Nanobody design against a Kitasatospora DUF952 domain-containing protein

A phenylalanine on a helix of the target, touched by several residues of the nanobody's CDR3 loop, is the landmark of this site. The target is a DUF952 domain-containing protein from Kitasatospora, possibly a single domain of it. All structures and all changes in binding described here are computed, and no measurement confirms them.

Target sequence: MIYHLAPLDDWLHDPGRPYAAASLLTDGFIHCSADEQTVLAVANAFFAEAQGPLMALLIEESLVEPMVKWEAPDGEPPAGATPGILFPHVYGRLNRTAVVGLEKLERGPDGRWATLLPWS

Starting nanobody: QVQLQESGGGVVGPGGSLRLACAFSGRTSSIRKVAWFRQTPGEERDFVAAINWKNGKTSYGDFVEGRFTITRDNAKNTVNLQMNFLKPEDTADYYCAAILGTASVVGLFYWGQGTQVTVSS

Numbering is sequential along each chain and follows no antibody scheme. At the start, the binder's CDR3 wraps around that phenylalanine, target Phe46. Binder Arg32 and Lys33 in CDR1 form salt bridges with target Asp27, while framework residues Phe37 and Phe47 rest against target Thr26. Edits always refer to the binder.

Trial 1. L108W changes a CDR3 leucine that lies against target Phe47, Glu49 and Ala50 and shares a backbone hydrogen bond with Phe46. Predicted affinity increases. The tryptophan keeps that bond and the contacts with Phe47 and Ala50, and trades Glu49 for Pro7 and Gln51. Its broad ring probably covers this largely nonpolar patch more fully. The edit is carried forward.

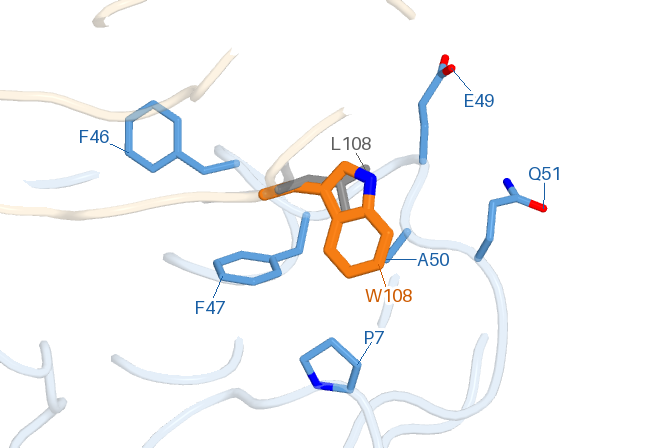
L108W among target Pro7, Phe46, Phe47, Ala50 and Gln51, with the old side chain gray, the new one orange and target residues blue. In every panel, a dashed line is a polar contact in that particular model; some don't hold up in repeat predictions, and the text doesn't count them.

Trial 2. V105A/F109Q alters two CDR3 residues: Val105, nestled among target His31, Val42, Phe46 and Phe87, and Phe109, which touches target Ala22. Predicted affinity falls sharply, and the binder has no reliable modelled placement. Both edits remove nonpolar surface, so either could be responsible. Neither is kept.

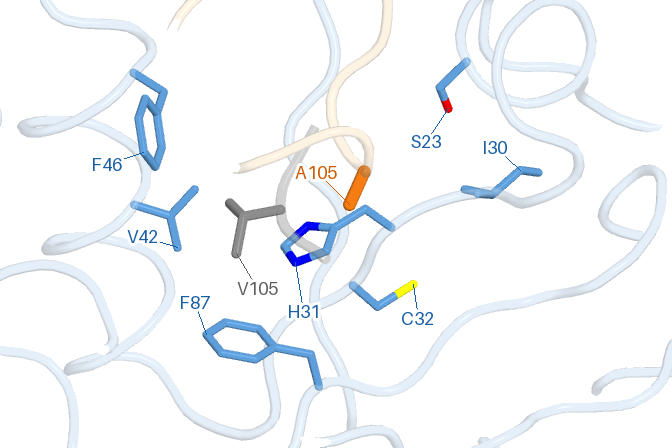
V105A, laid onto the earlier design's pose, near target His31, Val42, Phe46 and Phe87.

Trial 3. S104L/F109Y again changes the CDR3 residue beside target Ala22, along with Ser104, which touches target Pro73 and hydrogen-bonds to His31, His89 and the backbone of Asp74. The result is a large predicted loss, with the complex left uncertain. Leucine may be too bulky for the serine's closely bonded polar niche, although the added hydroxyl at 109 could also matter. Both edits are dropped.

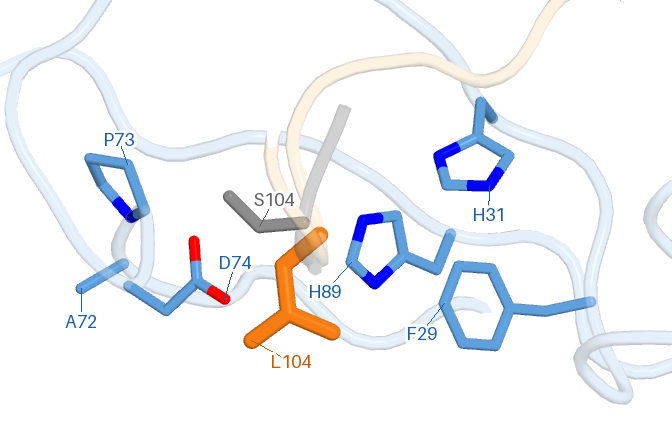
S104L beside target His31, Pro73, Asp74 and His89.

Trial 4. R32N/V105H replaces the CDR1 arginine paired with target Asp27 and the CDR3 valine in the pocket by target Phe46. The pair is computed to be strongly unfavorable and is discarded. No dependable pose emerges. Asparagine gives up charge and reach, while histidine brings a polar ring into mostly hydrophobic surroundings, and their effects cannot be separated here.

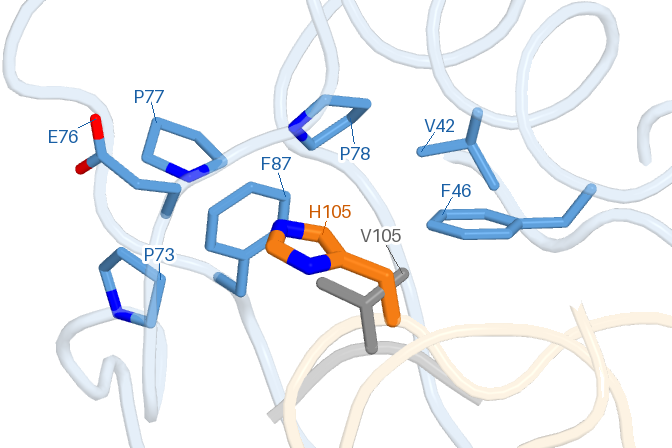
V105H near target Val42, Phe46, Pro78 and Phe87.

Trial 5. G101D adds a side chain to a CDR3 glycine that only grazes target Phe46. Predicted affinity decreases greatly, and the binder's position becomes unclear. So faint a contact does not explain the result. The loop may need glycine's backbone freedom, or a carboxylate may sit poorly beside the aromatic ring. Glycine stays.

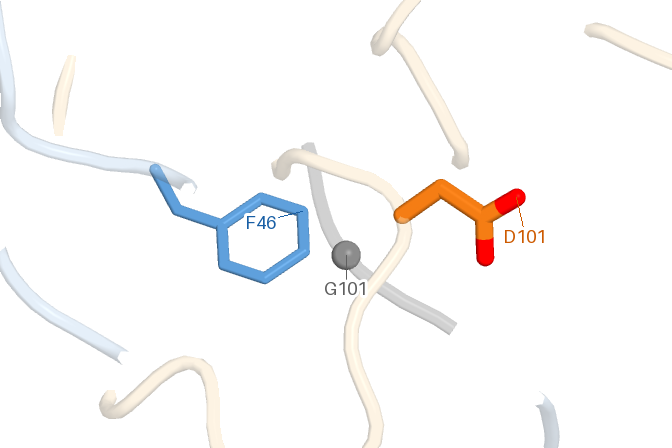
G101D next to target Phe46.

Trial 6. G107L/Y110V edits two CDR3 residues at the fringe of contact: Gly107 brushes target Phe46 and Phe47, and Tyr110 brushes Glu49. The predicted effect is strongly negative, so neither is retained. With no trustworthy complex to inspect, the cause is open. Leucine might crowd the target's rings, or either edit might reshape the loop.

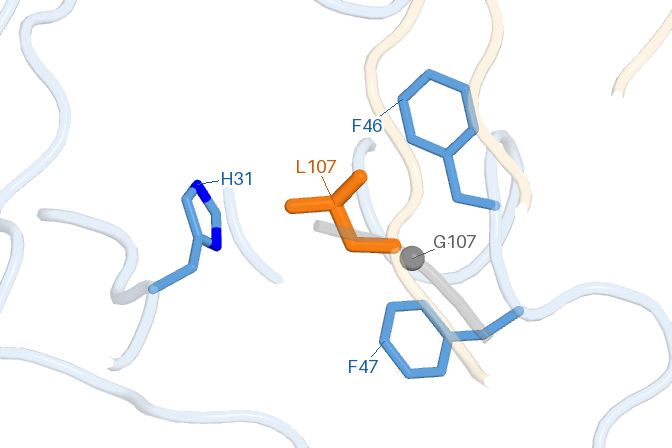
G107L, placed on the earlier design's pose, by target His31, Phe46 and Phe47.

Trial 7. I99L/T102A changes Ile99, which rests on target Thr26, and Thr102, which touches target Phe46 and hydrogen-bonds to Asp74. Modest as these CDR3 edits look, predicted affinity falls steeply and they are set aside. The pose is unresolved. Alanine cannot make a side-chain hydrogen bond, and leucine's different branching may fit less well against Thr26.

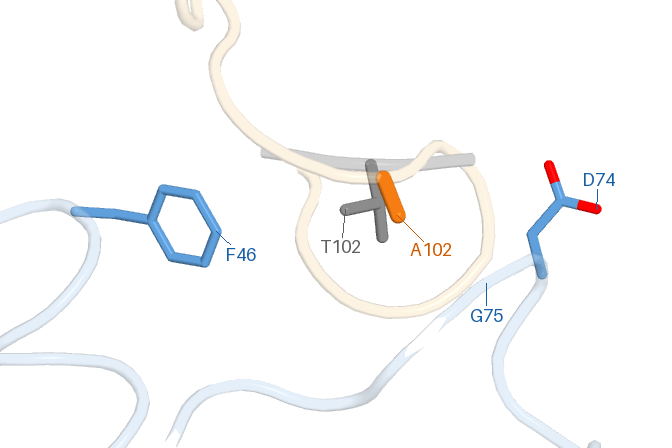
T102A with target Phe46, Asp74 and Gly75.

Trial 8. W108M/F109W swaps neighboring CDR3 aromatics, the first lying on target Pro7, Phe47, Ala50 and Gln51 and the second on Ala22. A large predicted loss follows, without a credible binding arrangement. Methionine probably forfeits the coverage gained in trial 1, and tryptophan may be oversized at 109. The best design so far still has L108W alone.

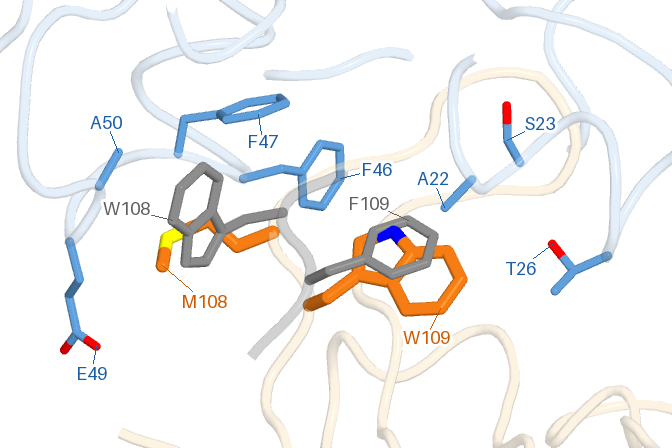
W108M/F109W near target Ala22, Thr26, Phe46, Phe47 and Ala50.

Trial 9. A103N/V105I edits CDR3 at Ala103, which touches target Asp74 and bonds to it through its own backbone, and at Val105, enclosed by target His31, Val42, Phe46 and Phe87. Predicted affinity rises. Asn103 offers Asp74 a side-chain hydrogen bond, while Ile105 keeps the valine's contacts and extends to Pro78. An amide suits the acid, and an extra carbon plausibly fills the pocket better, but neither edit can take sole credit. Both are carried forward.

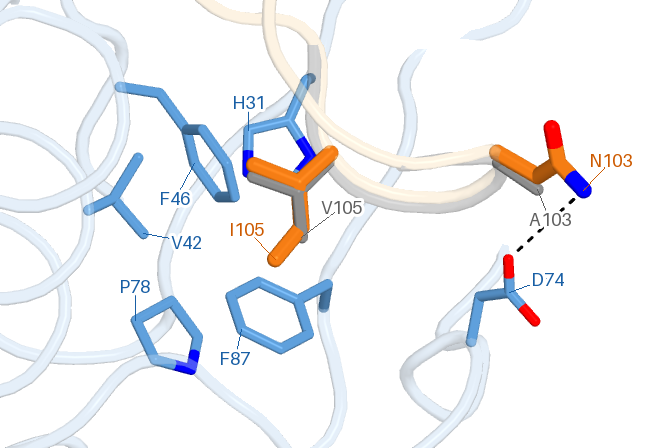
A103N/V105I with target His31, Val42, Phe46, Asp74, Pro78 and Phe87.

Trial 10. L100F/I105P replaces Leu100, which leans on target Phe46, and the CDR3 isoleucine in the adjoining pocket. This is computed to be highly unfavorable, and no convincing pose is found. Proline may distort the loop and underfill the pocket, or the new phenylalanine may crowd Phe46. Neither edit is adopted.

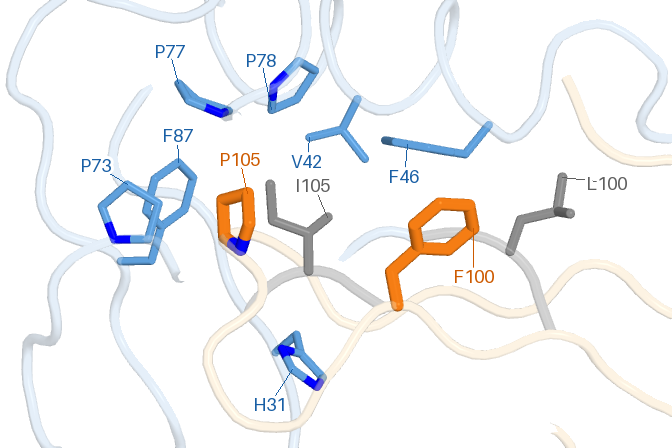
L100F/I105P near target His31, Val42, Phe46, Pro78 and Phe87.

Trial 11. R32Y/K57D/T102N spans all three CDRs. Arg32 forms a salt bridge with target Asp27, Lys57 has no stable contact, and Thr102 touches target Phe46. The predicted effect is positive. Tyr32 lies against Asp27 and hydrogen-bonds to it, Asn102 turns to Asp74, and Asp57 remains out of steady contact. Elsewhere, binder Ser104 exchanges its hydrogen bond with Asp74 for packing, Phe109 gains target Thr26, and Val106 loses target His31. The salt bridge at 32 thus appears replaceable, though the gain cannot be assigned to one edit. All three enter the best design so far.

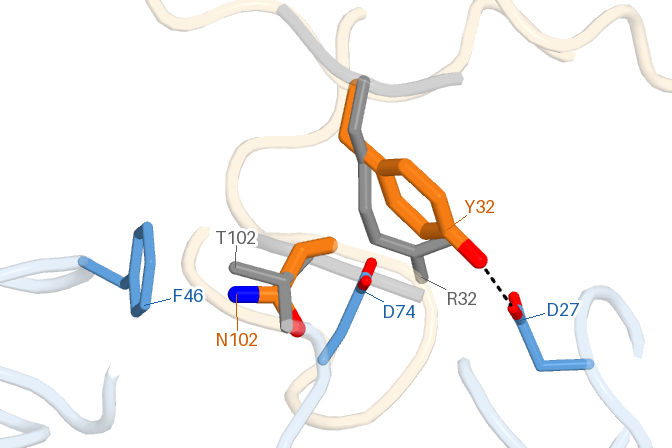
R32Y/T102N with target Asp27, Phe46 and Asp74.

Trial 12. N102E/N103T changes the CDR3 asparagines that sit against target Asp74, with Asn103 also hydrogen-bonding to it. Predicted affinity decreases markedly. Glu102 shifts to target Phe46, Thr103 touches Asp74 without the hydrogen bonds, and binder Ser104 loses target Pro73. Repulsion between glutamate and Asp74, together with the missing bonds, is a likely explanation. The asparagines stay.

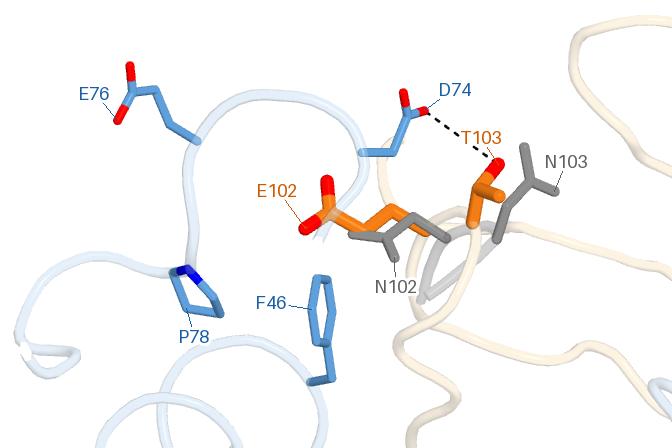
N102E/N103T near target Phe46, Asp74, Glu76 and Pro78.

Trial 13. Y32N shortens the CDR1 residue that covers and hydrogen-bonds to target Asp27. It brings a large predicted loss and is not kept. Asn32 makes no lasting contact. Binder Lys33 also loses its bond to the target Thr26 backbone, Leu100 leaves Phe46 and Asn102 leaves Asp74, although Glu44 gains packing against target Arg17. Arginine and tyrosine both reach Asp27, so asparagine is probably too short, which may also have contributed in trial 4.

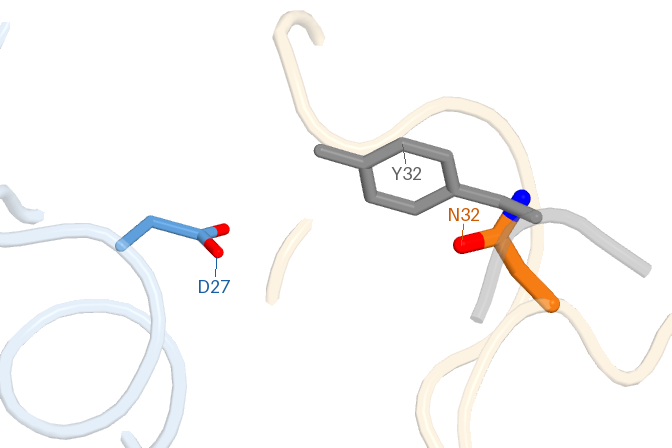
Y32N opposite target Asp27.

Trial 14. G101L/N102R/F109Y changes three CDR3 residues: Gly101 skims target Phe46, Asn102 touches Asp74, and Phe109 lies on Ala22 and Thr26. Predicted affinity falls far, the placement is unreliable, and the edits are dropped. Arginine might be expected to suit Asp74, but any such benefit is hidden. Replacing Gly101 is a plausible cause, given trial 5, and F109Y was also part of the predicted loss in trial 3.

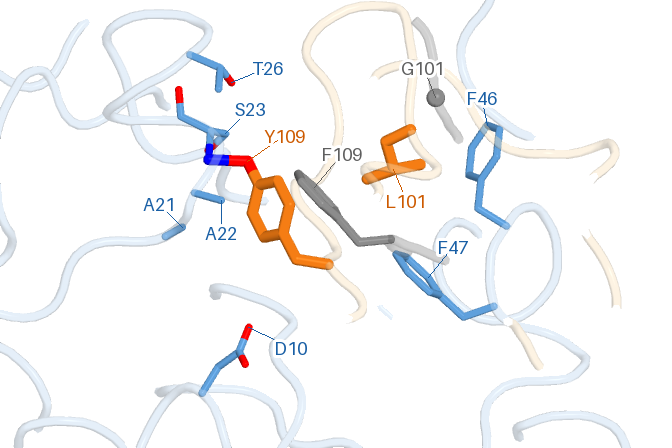
G101L/F109Y near target Ala22, Thr26, Phe46 and Phe47.

Trial 15. K33Y replaces the CDR1 lysine that forms a salt bridge with target Asp27 and a hydrogen bond to the backbone of Thr26. The predicted effect is severely negative, with no well-defined complex. Lysine's flexible, charged tip probably serves both partners in a way that a rigid, neutral ring cannot. Lysine is retained.

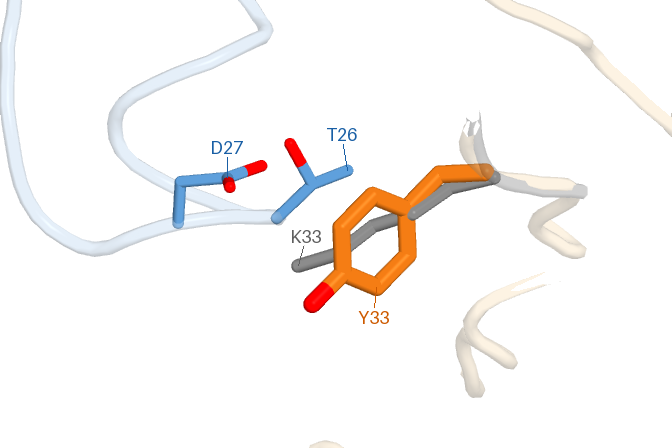
K33Y, overlaid on the earlier design's pose, beside target Thr26 and Asp27.

The best design overall comes from trial 11 and carries R32Y/K57D/T102N/A103N/V105I/L108W. Its predicted affinity is far higher than that of the starting design, and its interface is modelled with confidence.

Final nanobody: QVQLQESGGGVVGPGGSLRLACAFSGRTSSIYKVAWFRQTPGEERDFVAAINWKNGDTSYGDFVEGRFTITRDNAKNTVNLQMNFLKPEDTADYYCAAILGNNSIVGWFYWGQGTQVTVSS

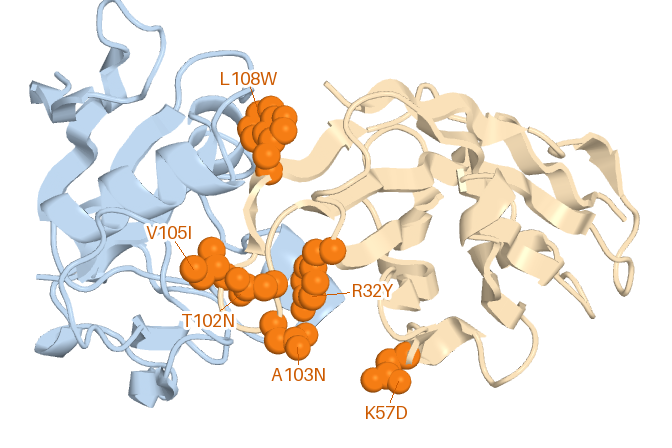
The final complex, with the target pale blue, the binder pale orange and the side chains that differ from the start as orange spheres.

Against this target, the predictions favor nonpolar packing around Phe46, flanked by polar partners for Asp27 and Asp74. Binder position 105 suits a branched aliphatic side chain, isoleucine in the best design, and 108 suits tryptophan over target Pro7, Phe47, Ala50 and Gln51. Facing target Asp27, they favor lysine at 33 and a long hydrogen-bond donor such as tyrosine at 32. Facing target Asp74, they favor neutral amides at 102 and 103, beside a small Ser104 whose backbone bonds to target His31 and His89. Binder Phe37, Phe47 and Ile99 supply packing around target Thr26, though the framework pair is untested.

The clearest things to avoid, each computed as a single edit, are asparagine at 32, tyrosine at 33 and aspartate at 101. Combined edits give less certain grounds for avoiding charge at 102, bulk at 104 or 107, alanine, histidine or proline at 105, and replacement of Ile99, Leu100, Phe109 or Tyr110.